The site on this ASCH domain-containing protein poses a problem of mixed chemistry. Aromatic side chains, which are costly to leave in water, lie among lysines, arginines and acidic residues, which are costly to remove from it. A binder has to meet both kinds of surface with a single fold.

The target sequence is: MGRRNMKTLKFRHNLVQKILNNSKTVTWRLFDDKNIQVGDQAELIDWESGEKFAEAEITGVREKRLGEIEEKDSEGHEKYQSNEEMLEHYKKYYGEKVDMDTAVKIIDFKLLRSSQ

The starting design is a minibinder of 76 residues: SLQEIIEELYRQARGLGPGSPGRIRRIVHRAMQLIQENAERDPEGARELFDLAWAILDRFPNDELRSEFVDHINTQ

In silico complex, binder last:
């Protein structure tokens, strides 16, 4: 019998070390239809390997349009020089589905105890 | 080559109809796999695959499949 009550967040391999050293504490999720809420727990998965590398608690969830992202929203996240550069980056991967009106969930997370 | 695979998937997608739910799912899952395998080394190819998958999901709505696809591509 399968259980689906733990949330899952996948990250590119090159972000794993940034998360583990606490330099990345925010993820932006485009086109998200999950119901992630503050207080949820999540398994953090290396996307390329499929391996869990940590667990986290969700500490903040907010939603903005991509064009409304401000510099302070990039704290703990990848930074862009302008909203135009940010859009160009996302269009590189998501094509014409992404524009300045695209909804973005800004999710803050805090690692649960992972040291041994 | 990845470009040849993408061209084949576009051709298969043009042949889809509403009576082909299994084929629809297989093509979207193949695109998901290829995006995962190629996003760093060939982001242009990954974008084409994303566009293909979205076009299929727009033509043939499937909430479960759409959620699987969105979850798979959100990795930043």

All structures and outcomes are computed rather than measured, with effects on binding inferred from how the modelled interfaces score.

In the starting model, binder helix 2 and the following loop lie against target W47, helix 3 covers target F31 and Y94 to K97, and helix 4 leads into a tail that reaches target R12 and R29. Each candidate is made from the incumbent, the best design so far, and every mutated residue belongs to the binder.

The first candidate is R47D+N74D. R47, in helix 3, rests on target G95, while N74, in the tail, hydrogen-bonds with target R29 and L30. The pair ranks worse than the starting design. No reliable bound structure emerges, so the cost cannot be assigned to either new carboxylate.

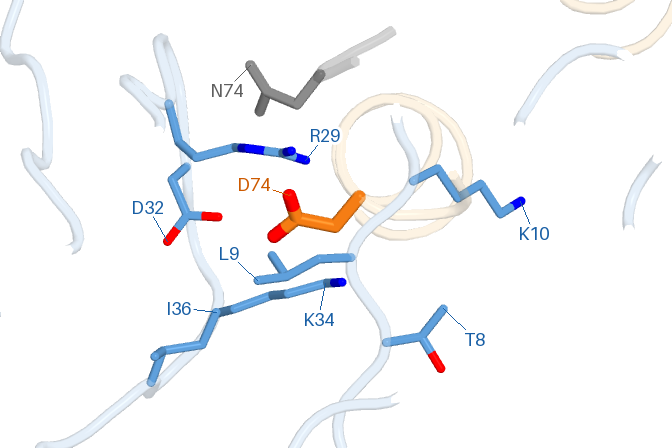
N74D is overlaid on the earlier design's pose, with the old side chain gray, the new one orange and target residues, including K10, R29 and D32, blue. The close-ups each come from a single predicted structure, whose polar contacts are dashed; a bond that most other predictions lack is treated as absent in the text.

E40Y+V70G replaces a loop glutamate that forms a salt bridge with target R12 and a helix 4 valine that touches target F31. The calculation disfavors it and leaves its placement uncertain. Glycine removes a nonpolar contact and tends to loosen helices, although the lost charge could also matter.

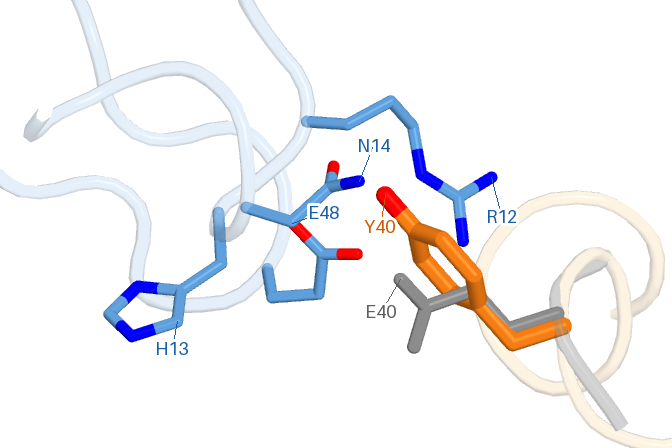
E40Y is superimposed on the earlier design's pose beside target R12 and E48.

In I35M+D71K, the original I35 of helix 2 only grazes target W47, whereas D71 of helix 4 pairs with target K34. Predicted affinity falls. The complex is not confidently modelled, but repulsion between the new lysine and target K34 is a plausible cause.

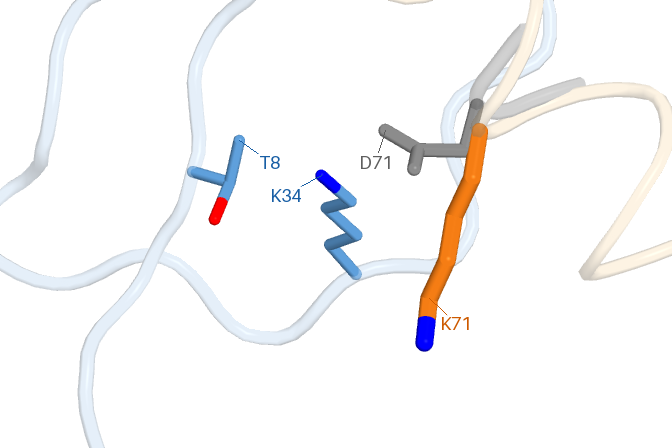
D71K appears on the earlier design's pose with target T8 and K34.

D58W+R66K alters the salt bridges from D58 in helix 3 to target K97 and from R66 in helix 4 to target D33. This candidate underperforms in silico and has no dependable binding geometry. Lysine preserves a charge and tryptophan does not, which makes D58W the likelier, though unproven, cause.

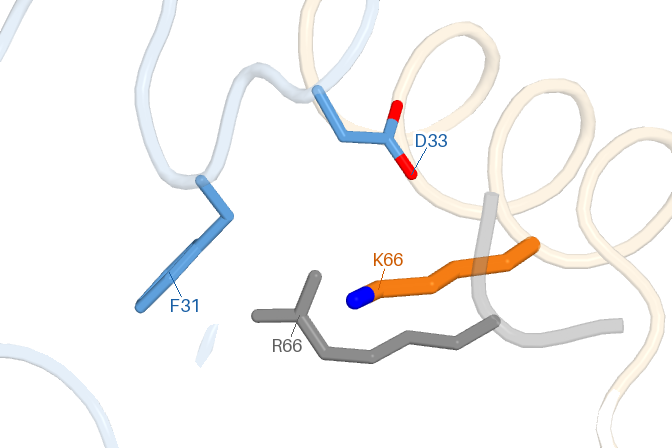
R66K is shown with target F31 and D33.

R47F+D71W puts aromatic rings at the positions that contact target G95 and K34, respectively. It is expected to be a weaker binder, and the starting design remains the incumbent. Its contacts cannot be established, but as with D71K, losing the acid beside target K34 may contribute.

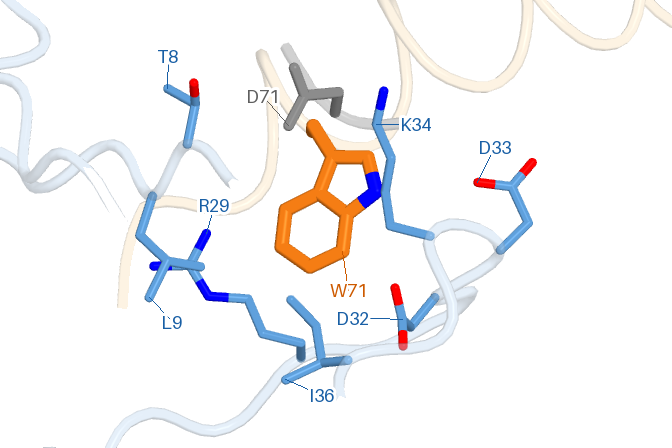
D71W is shown among target R29, D32, D33 and K34.

H72F+I73M changes neighbors in helix 4 that lie against target W47 and Y94, respectively, and hydrogen-bond to them through the binder backbone. The ranking is essentially unchanged, so the incumbent stays. The new side chains keep the same partners, but the binder shifts and gives up those hydrogen bonds and the bridge from D58 to target K97. New contacts, from binder M32 to target W47 and binder D71 to target R29, may compensate.

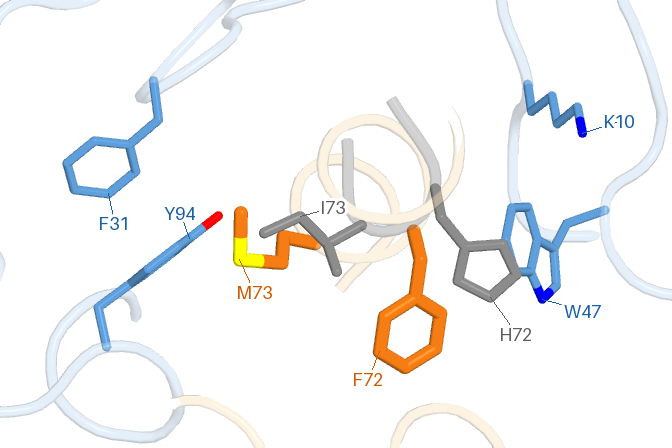
H72F+I73M is shown with target F31, W47 and Y94.

D51N exchanges an acid for an amide in helix 3, where D51 makes only glancing contact with target Y94, G95 and E96. Predicted affinity rises sharply, and this candidate becomes the incumbent. N51 settles against target E96 and hydrogen-bonds to its backbone, while binder R47 gains a salt bridge with target E88. The amide probably helps by supplying a hydrogen-bond donor and removing a negative charge beside a glutamate.

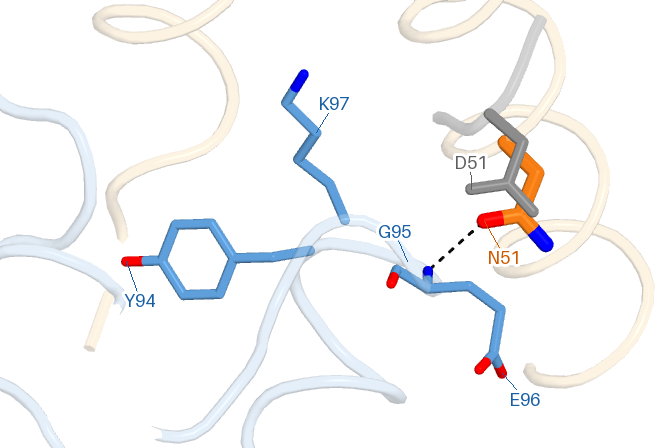
D51N is shown alongside target Y94, G95, E96 and K97.

Q36K+N51K replaces amides that hydrogen-bond to the target backbone, Q36 of helix 2 at target W47 and N51 at target E96. The result ranks worse. K36 still touches target W47 but makes no hydrogen bond, K51 finds no stable partner, and binder R47 loses target E88 and K91. The missing bonds are a likely cause, though the mutations are not separated.

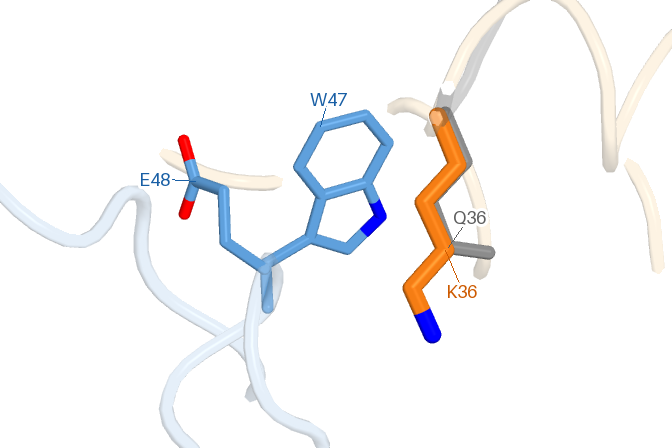
Q36K is shown next to target W47 and E48.

W54E removes a helix 3 tryptophan that lies against target F31 and K97 and hydrogen-bonds to the backbone of target Y94. It is strongly disfavored by the calculation, which finds no convincing complex. Glutamate offers neither the broad nonpolar face nor the donor of an indole, suggesting that W54 is an anchor.

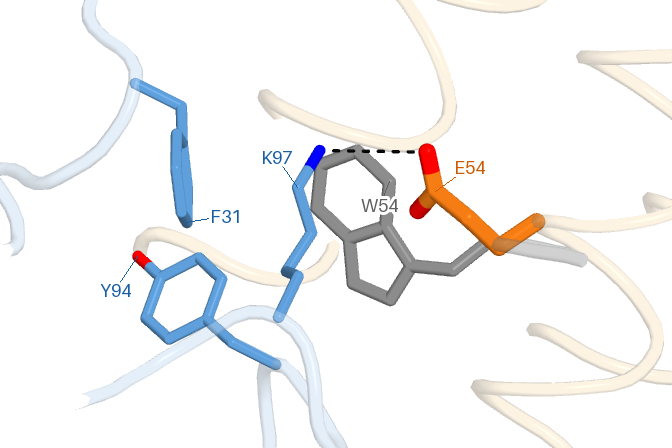
W54E is shown with target F31, Y94 and K97.

T75K changes a tail threonine that nestles among target F11, R12 and W47 and bonds to that arginine through both backbone and side chain. The candidate is expected to be a much weaker binder. Its position on the target is unresolved, but a long cation presumably fits poorly in a snug space beside arginine.

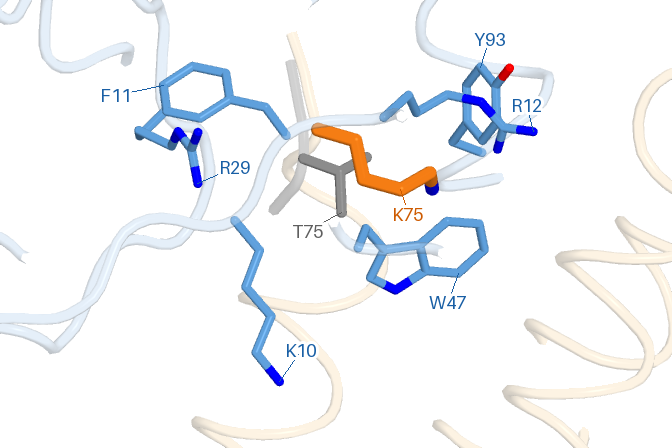
T75K is shown amid target K10, F11, R12 and W47.

I35H+T75I mutates the same threonine together with the isoleucine at the edge of target W47. It underperforms the incumbent in silico. H35 has no lasting contact, and I75 keeps the backbone bond to target R12 but loses the side-chain bond and the contact with target F11. Both substitutions at position 75 are consistent with a need for a small hydroxyl-bearing residue, although I35H may share the cost here.

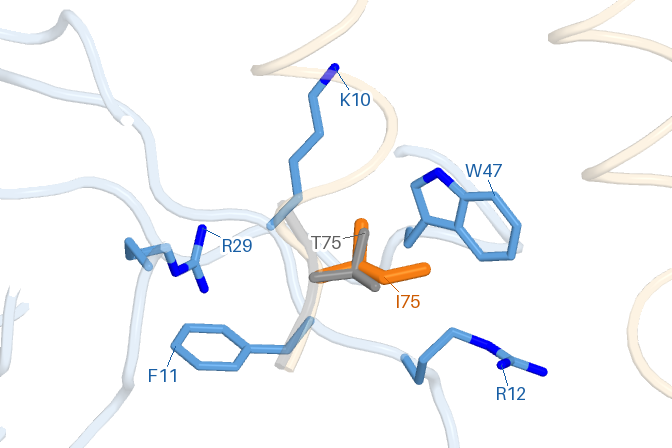
T75I is shown with target F11, R12 and W47.

R47Y+V70I enlarges the valine on target F31 and replaces an arginine that now bridges target E88 and E96 but sits close to the positive target K91. The pair ranks better and is carried forward. Y47 lies along target K91 and G95 and hydrogen-bonds to target E96, while I70 stays on target F31. Relief of charge repulsion, fuller nonpolar packing or both could account for the gain.

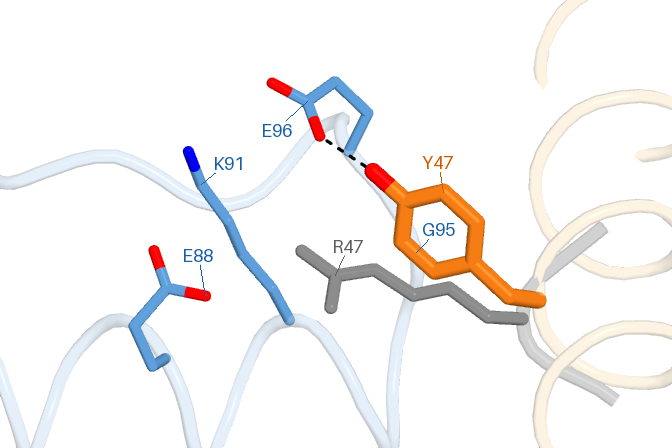
R47Y is shown with target E88, K91, G95 and E96.

W54Y+Q76W changes the tryptophan on target F31 and K97 and the terminal glutamine, which hydrogen-bonds with target K24 and H89 and rests on target Y90 and Y93. Predicted affinity falls steeply, and no trustworthy bound arrangement remains. Tyrosine may be an inadequate substitute for the indole, or tryptophan may be too bulky at the terminus.

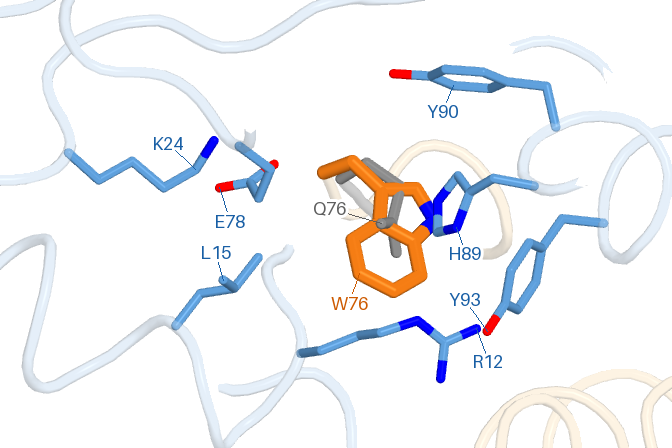
Q76W is shown among target K24, H89, Y90 and Y93.

H72F, now on its own, replaces the histidine lying against target W47. It ranks far worse. F72 still touches that tryptophan, but the hydrogen bonds to it from binder positions 72 and 36 disappear, and binder Y47 leaves target K91. Histidine may help hold the interface in register. Since the same mutation is tolerated alongside I73M in the starting design, its cost appears to depend on context.

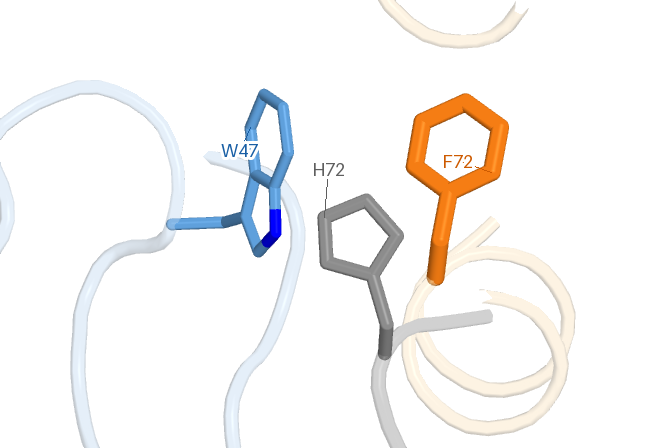
H72F is shown beside target W47.

E40D+F50L shortens a loop glutamate that by now has no consistent partner and replaces a helix 3 phenylalanine covering target Y93, Y94 and G95. It outperforms the incumbent in silico by a wide margin and takes its place. L50 covers the same residues, and D40 lies near the similarly charged target E48. These contacts do not explain the gain, and neither mutation can be credited alone.

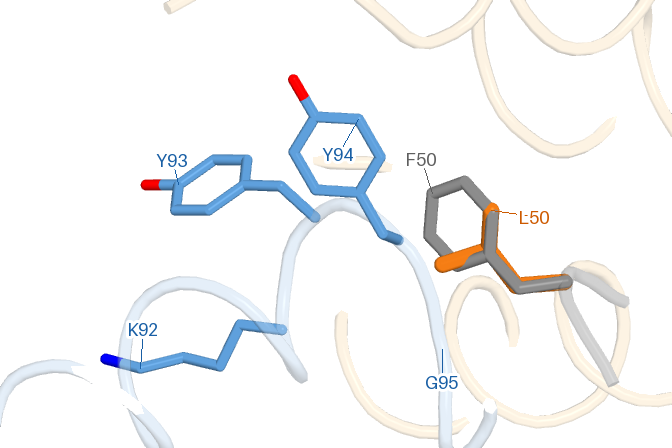
F50L is shown with target K92, Y93, Y94 and G95.

N51Q+N74W lengthens the amide bonded to the backbone of target E96 and replaces the tail asparagine that hydrogen-bonds with target R29, L30 and Y94. The calculation heavily disfavors this candidate. Q51 merely brushes target G95. W74 contacts target R29, Y90 and Y94 and bonds to the backbone of target W28, but the original hydrogen bonds are gone, and binder Y47 and L50 lose packing. The short reach of asparagine probably matters at one or both positions.

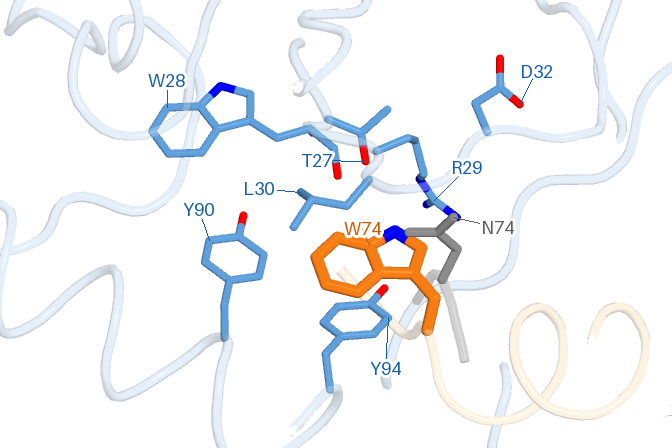
N74W is shown among target W28, R29, L30, Y90 and Y94.

Q36F+A46V replaces the glutamine that touches and hydrogen-bonds to target W47, along with a helix 3 alanine that has no regular target contact. The candidate is expected to be a stronger binder and becomes the incumbent. F36 lies against target W47 and E48, whereas V46 only skims target K92. Aromatic packing on the tryptophan is the more evident explanation, although valine may contribute.

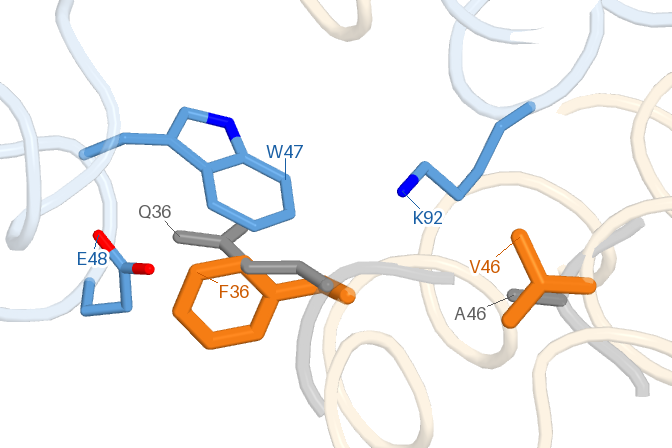
Q36F+A46V is shown with target W47, E48 and K92.

D40H+S67A removes the acid near target E48 and a helix 4 hydroxyl that bonds to target D33. Predicted affinity holds about level, and the mutations are not retained. H40 touches and hydrogen-bonds to target E48, while A67 scarcely reaches target D33. A gain and a loss may cancel, or both may be unimportant.

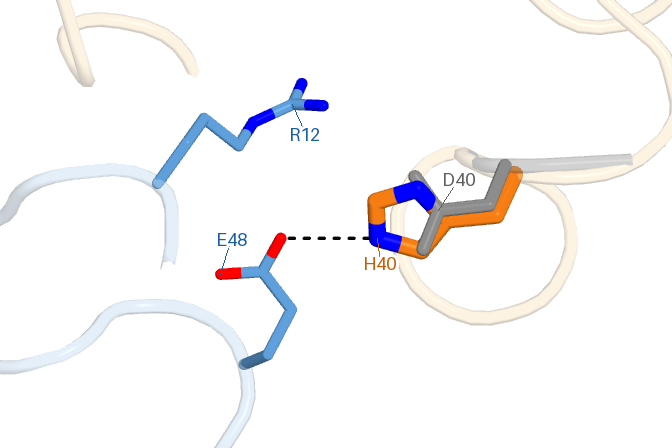
D40H is shown with target R12 and E48.

The best design overall carries Q36F+E40D+A46V+R47Y+F50L+D51N+V70I. It ranks far better than the starting design, and its interface is predicted with confidence.

Its sequence is: SLQEIIEELYRQARGLGPGSPGRIRRIVHRAMQLIFENADRDPEGVYELLNLAWAILDRFPNDELRSEFIDHINTQ

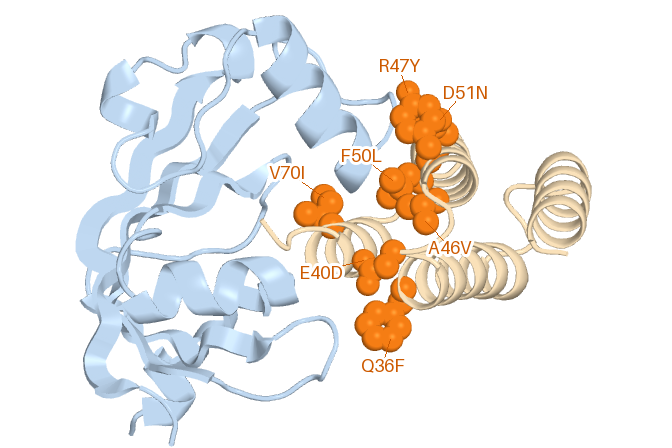
The final complex is shown with the target pale blue, the binder pale orange and the side chains that differ from the start as orange spheres.

The predictions favor a binder that covers the target's aromatic residues and places short, neutral polar groups against its backbone. The clearest evidence, from single mutations, supports tryptophan at binder position 54 against target F31 and K97, asparagine at 51 for the backbone of target E96, threonine at 75 beside target R12 and, depending on context, histidine at 72 on target W47. Paired mutations give more tentative support to phenylalanine at 36 on target W47, tyrosine at 47 along target K91, leucine at 50 over target Y93 and Y94, isoleucine at 70 on target F31, and the tail amides N74 and Q76.

The favored designs also keep binder D58 and D71 opposite target lysines. The changes to avoid, on these predictions, are a charged residue at 51, 54 or 75, bulky rings in the tail, and loss of the acid at 71.